Scientist: The target is an isochorismatase family protein from Pseudomonadota, possibly a single domain of it, and the site is a patch on its helices.

The target sequence is: MLMIDFAKAYFEEDSPLYANRDIVRVNAIQLLRMARARNLPIIHTHVEYDSDGQNGGAFYRKIAALSVFRRGQPLGEFAEGLEPACGEPVITKQYASAFFGTCLGSLLVSQGIDCVLIAGMSTSGCVRATTVDAIQHGYTPVVISDCVGDRDEAPHHASLFDLAQKYADVLTKDRLFEALATG

The starting minibinder, 69 residues long, is: SDIDEEGFTPEEREEAEKRLEIFLAELEKGYDFDQLLVILNNLTKDFENPEVNLKVFDVKFDEMEEHLQ

The predicted pose of the binder on its target:
Amino acid sequence: MLMIDFAKAYFEEDSPLYANRDIVRVNAIQLLRMARARNLPIIHTHVEYDSDGQNGGAFYRKIAALSVFRRGQPLGEFAEGLEPACGEPVITKQYASAFFGTCLGSLLVSQGIDCVLIAGMSTSGCVRATTVDAIQHGYTPVVISDCVGDRDEAPHHASLFDLAQKYADVLTKDRLFEALATG
Amino acid sequence: SDIDEEGFTPEEREEAEKRLEIFLAELEKGYDFDQLLVILNNLTKDFENPEVNLKVFDVKFDEMEEHLQ
């Protein structure tokens, strides 16, 4: 289970990244509880820059709102109910794909993972980029469509359509739970 | 039933309590964890206020785990 960038920034009304998608947070909490109860491997990601943003590169410079992810900023903290538990690895990243410039690839190999369940924020950003990288590395990605969200509906739906056509299985939380029950 | 009064309407509380009772009846039917999870999820996904969905889910998830031990 890959929990991508569930930061307060996406769920708090005064944030420049506010997505107005509290249903996604709720669905993700329920998904996370299932994953923990089944002892699935769980990996969290978060975006973090140094205090002056020097390690953010062109991505950071293009998107002023990413300043909320400077180390020590409260909006960069994990959203309520989606905090990593003890024994759940956290990948710190500065870019869209969770694979880019991180140890995610070696971590997945070390755990014998071949199928990656993906939830997180944002659908058109880090979720999409990570899903494309996952299939390129030879993983089978599954995006949980009601556990991902975006600031705008159009990029959200276009990204899910494209991911389903080219890169991943796209399932609702309902369909995932039903598939587990029929096994 | 432990439905929290914080920000929930009387209609939300009444419906949530009804769904909790439906789930309690299902606990006695010999379902496994994955089957109960589907039943619980179906009972806790269509409230307009997502915090009600979460509250009902959490209360009964704990009971489901205890029941299956």

How do the two meet?

Colleague: The binder lays its second and third helices against the site. Nothing here has been made or assayed, so all structures and binding effects are predictions.

Scientist: With the starting design as the baseline, what does N53L do in the binder's third helix?

Colleague: Predicted affinity is much lower. The asparagine only grazes target I23, V26 and Q30, yet with leucine there is no reliable placement of the binder. Leucine cannot hydrogen bond through its side chain, which may matter beside a glutamine, but such light contacts leave the size of the loss unexplained.

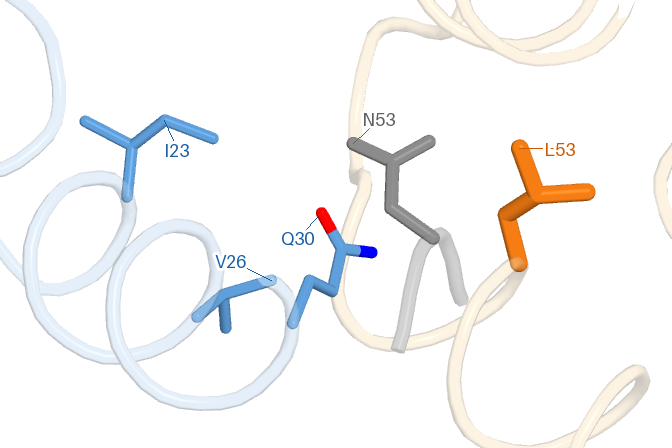
N53L overlaid on the baseline pose near target I23, V26 and Q30, with the old side chain gray, the new one orange and target residues blue. Only one of the repeated predictions is pictured each time, with dashes for its possible hydrogen bonds; the text counts only contacts that most of the models share.

Scientist: What about F57L, a turn further along?

Colleague: It underperforms badly in silico. Binder F57 rests against target Q30, and the leucine candidate has no dependable binding mode. Both side chains are hydrophobic, so the ring's size and flat face are probably what count.

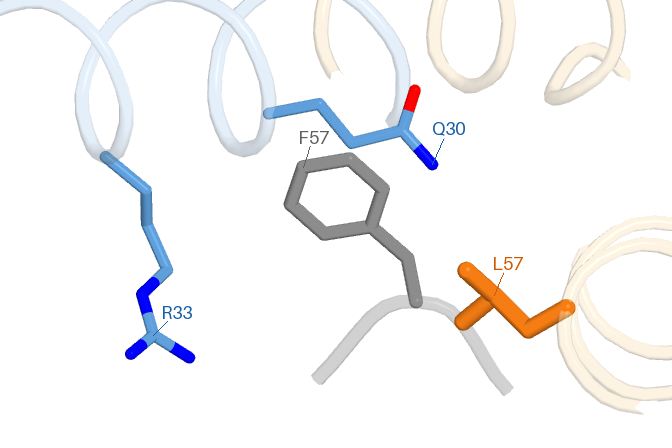
F57L overlaid on the baseline pose, with target Q30 and R33.

Scientist: In the second helix, how does N41D fare?

Colleague: Predicted binding is reduced. Binder N41 hydrogen bonds to target K173 and D174 and leans on F177, whereas the aspartate leaves the complex uncertain. It keeps the shape but gives up a hydrogen bond donor and brings a negative charge toward D174, a likely mismatch.

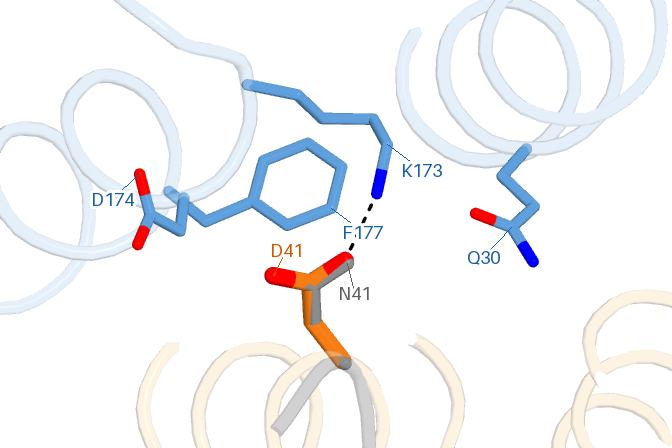
N41D with target Q30, K173, D174 and F177.

Scientist: And E51W, near the start of the third helix?

Colleague: That is predicted to be strongly deleterious. Binder E51 sits near the like charge of target D22 but forms a salt bridge with target R25. Tryptophan removes both interactions, and no convincing pose remains. I infer that the bridge is worth more than the repulsion costs, or that the ring is too bulky.

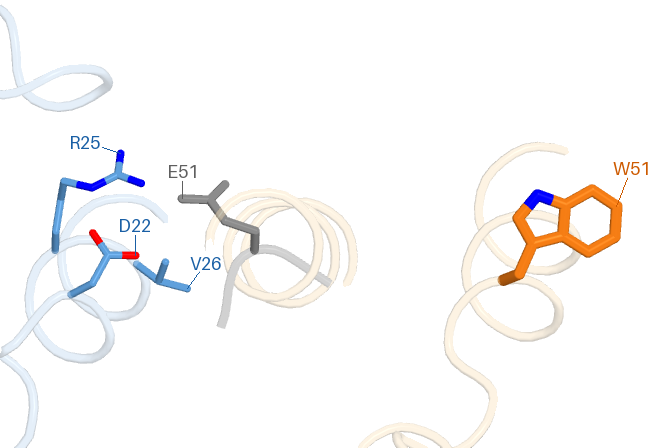
E51W overlaid on the baseline pose, with target D22, R25 and V26.

Scientist: What happens with L37H in the second helix?

Colleague: Predicted affinity falls sharply. Binder L37 nestles against target M34 and F177, and with histidine the docking becomes unreliable. A polar ring probably fits poorly between these greasy side chains, which offer it little hydrogen bonding.

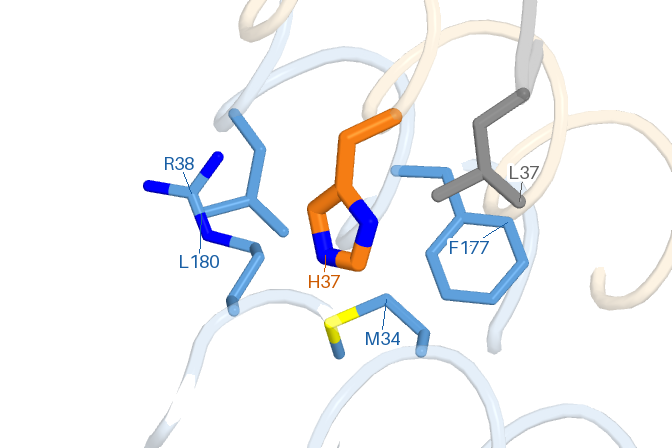
L37H overlaid on the baseline pose, with target M34, R38, F177 and L180.

Scientist: How about F33M, one turn earlier?

Colleague: This candidate underperforms by a wide margin in silico. Binder F33 lies against target A37 and R38, while the methionine version has no well-defined position on the target. A flexible chain, though hydrophobic, may cover that surface less well than a rigid ring.

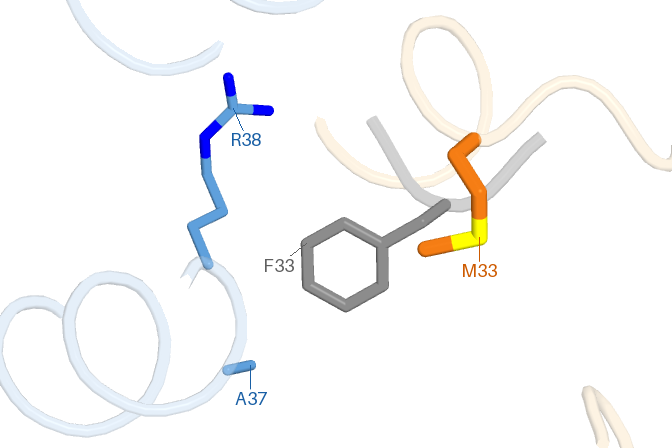
F33M overlaid on the baseline pose, with target A37 and R38.

Scientist: What does E6S do, in a loop near the binder's N terminus?

Colleague: Predicted binding is improved, and E6S joins the baseline. Neither glutamate nor serine makes lasting contact with the target, so the contacts do not explain the gain. Removing a charge from this acidic stretch might help indirectly.

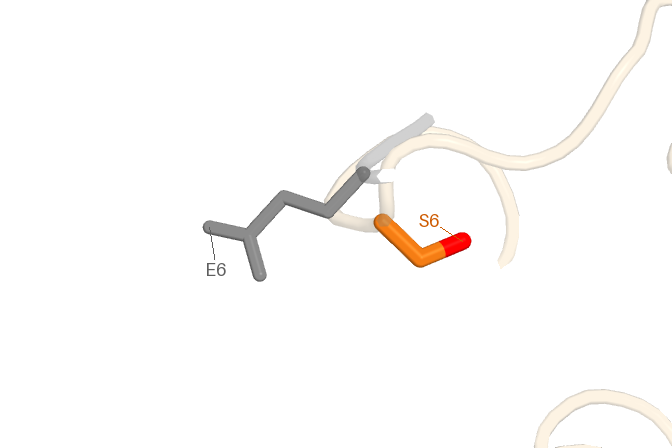
E6S, with no target residue near enough to show.

Scientist: On the E6S baseline, what comes of P50V?

Colleague: Predicted affinity is far lower. Binder P50 touches target I23 and V26 at the start of the third helix, and valine leaves the binder's placement in doubt. Proline restricts the backbone and often suits the start of a helix, a role valine may be unable to fill.

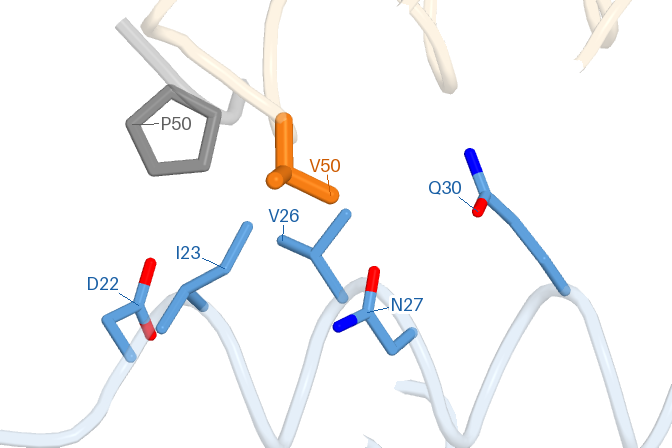
P50V overlaid on the baseline pose, with target D22, I23, V26, N27 and Q30.

Scientist: And P50H at the same position?

Colleague: It too is predicted to be highly deleterious. No trustworthy pose replaces the one with proline against target I23 and V26. Since a small hydrophobic residue and a larger polar one both lose, proline's particular geometry is the likeliest requirement.

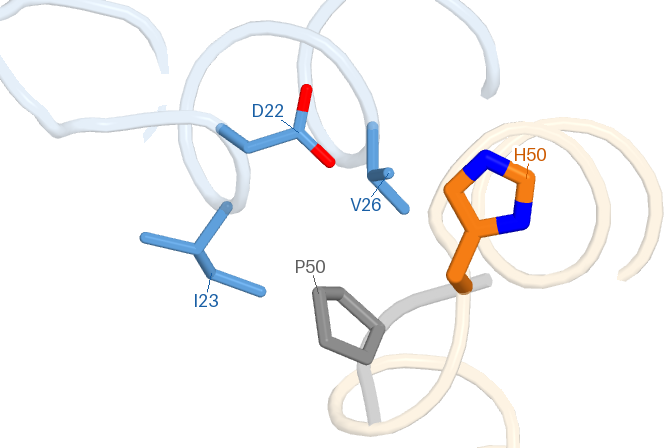
P50H overlaid on the baseline pose, with target D22, I23 and V26.

Scientist: Further down that helix, what about D62W?

Colleague: Predicted binding is greatly reduced. Binder D62 makes a salt bridge with target R33, as do binder D58 and E65, and the tryptophan candidate has no settled binding mode. The remaining acids apparently cannot make up for the lost charge, the added bulk, or both.

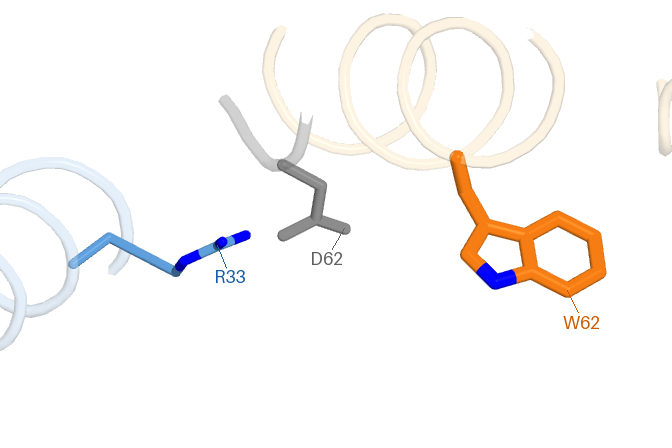
D62W overlaid on the baseline pose, with target R33.

Scientist: How does E65Y compare?

Colleague: It heavily underperforms the baseline in silico. The glutamate pairs with target R33, but with tyrosine the arrangement of the complex is doubtful. An aromatic ring can stack on arginine, yet here it seems a poor replacement for an opposite charge.

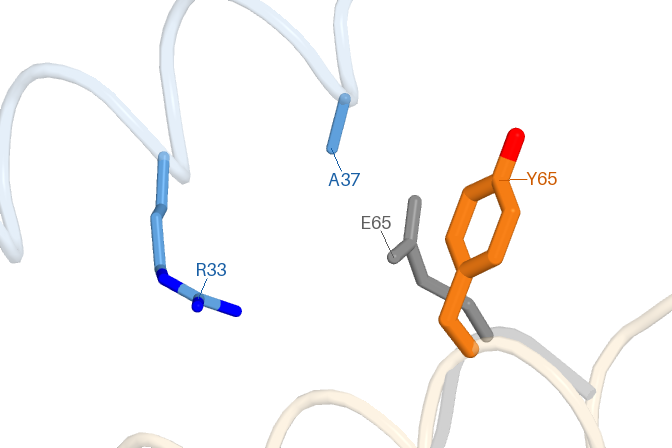
E65Y with target R33 and A37.

Scientist: Back in the second helix, what does F33E give?

Colleague: A much lower predicted affinity. Glutamate could in principle pair with target R38, but the ring's contacts with A37 and R38 go and no credible pose emerges. Together with F33M, this suggests that the position needs a broad aromatic surface.

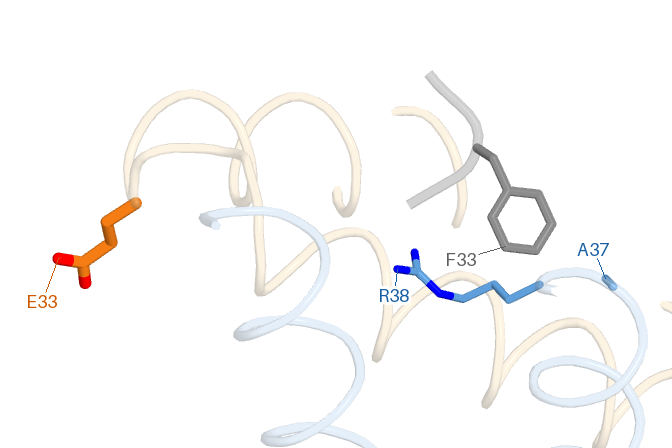
F33E overlaid on the baseline pose, with target A37 and R38.

Scientist: And L37V?

Colleague: Predicted binding is greatly improved, so the baseline becomes E6S/L37V. Valine keeps leucine's contacts with target M34 and F177, and a backbone hydrogen bond appears between binder D58 and target R33. The shorter side chain may let the binder settle more snugly. With the histidine result, that points to a compact, nonpolar residue here.

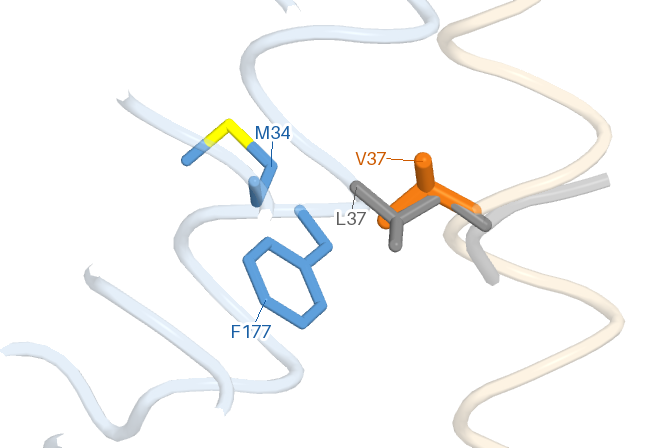
L37V with target M34 and F177.

Scientist: Against that baseline, what does E65A do?

Colleague: The substitution is predicted to be markedly deleterious. The salt bridge to target R33 disappears, and alanine makes no sustained contact. Elsewhere, binder P50 gains contact with target V26, and binder F57 with target R33. However, binder N53 loses its contact with target V26 and its hydrogen bond to Q30, and the backbone hydrogen bond between binder D58 and target R33 goes too. Because small alanine and large tyrosine both lose, the missing charge is the probable cause.

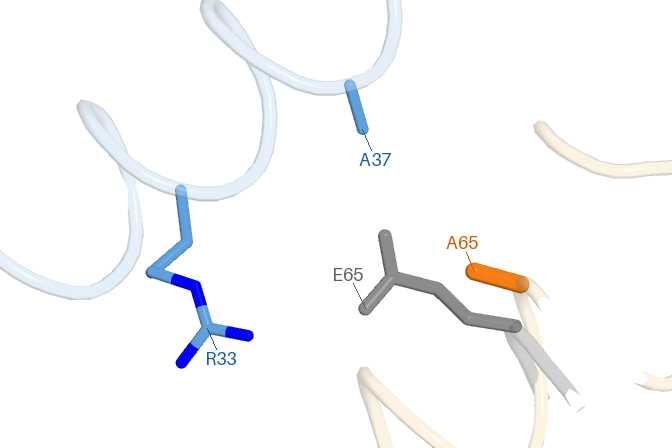
E65A with target R33 and A37.

Scientist: What about A25K, in the binder's first helix?

Colleague: It outperforms the baseline in silico and is carried forward. Neither alanine nor lysine engages the target consistently, so no contact accounts for this. Like E6S, it makes an acidic binder less negative, though any link to the gain is conjecture.

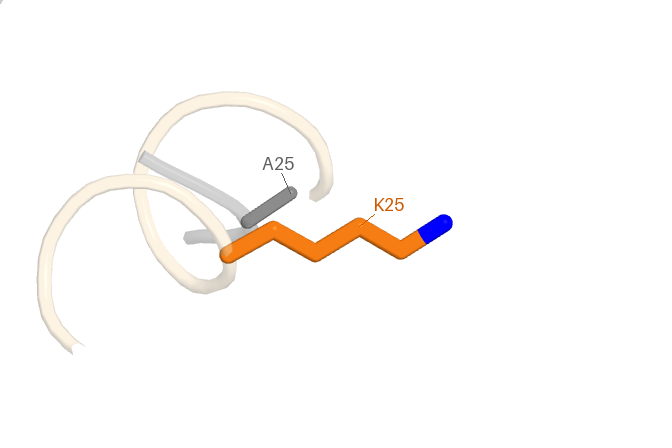
A25K, with no target residue near enough to show.

Scientist: With that included, how does E63L fare in the third helix?

Colleague: Predicted affinity drops steeply. Binder E63 has no persistent target contact, yet leucine leaves the pose unresolved, so the contacts give no explanation. A hydrophobic residue here might disturb the binder's own fold. It also shows that removing negative charge does not always help.

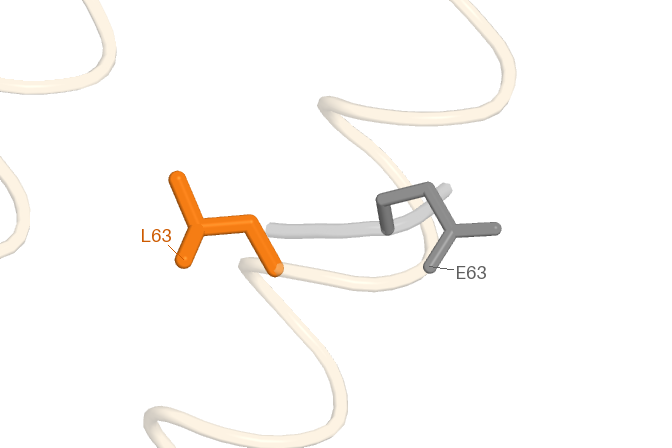
E63L overlaid on the baseline pose, with no target residue near enough to show.

Scientist: Which design comes out best overall?

Colleague: E6S/A25K/L37V, whose predicted binding is much improved over the start and whose interface is modelled with confidence.

Its sequence is: SDIDESGFTPEEREEAEKRLEIFLKELEKGYDFDQLVVILNNLTKDFENPEVNLKVFDVKFDEMEEHLQ

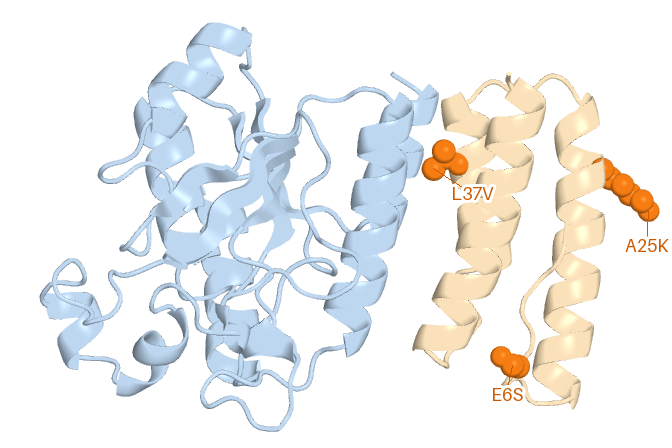
The whole final complex, with the target pale blue, the binder pale orange and the side chains changed by E6S/A25K/L37V as orange spheres.

Scientist: So what does this target want from a binder?

Colleague: The predictions favor a nonpolar center bordered by matched polar partners. From the second helix, that means an aromatic F33 against target M34, A37 and R38, a compact V37 against target M34 and F177, and a neutral amide at N41 for target K173 and D174. From the third, they favor proline at 50, N53 hydrogen bonding to target Q30, and an aromatic F57 against that same glutamine. Acids suit the target's arginines, with binder E51 meeting R25 and binder D58, D62 and E65 meeting R33.

Binder D58 was never varied, nor were several other contributors: binder D34 and K45 form salt bridges with target R38 and D174 respectively, while binder V38, L54 and F61 add nonpolar contact.

The predictions disfavor trading the arginine-binding acids for neutral residues, replacing the rings at 33 and 57 or the proline at 50, and putting a polar ring at binder position 37, an acid at 41 or leucine at 53. Away from the interface they favor S6 and K25 and prefer E63 to leucine, for reasons the contacts do not reveal.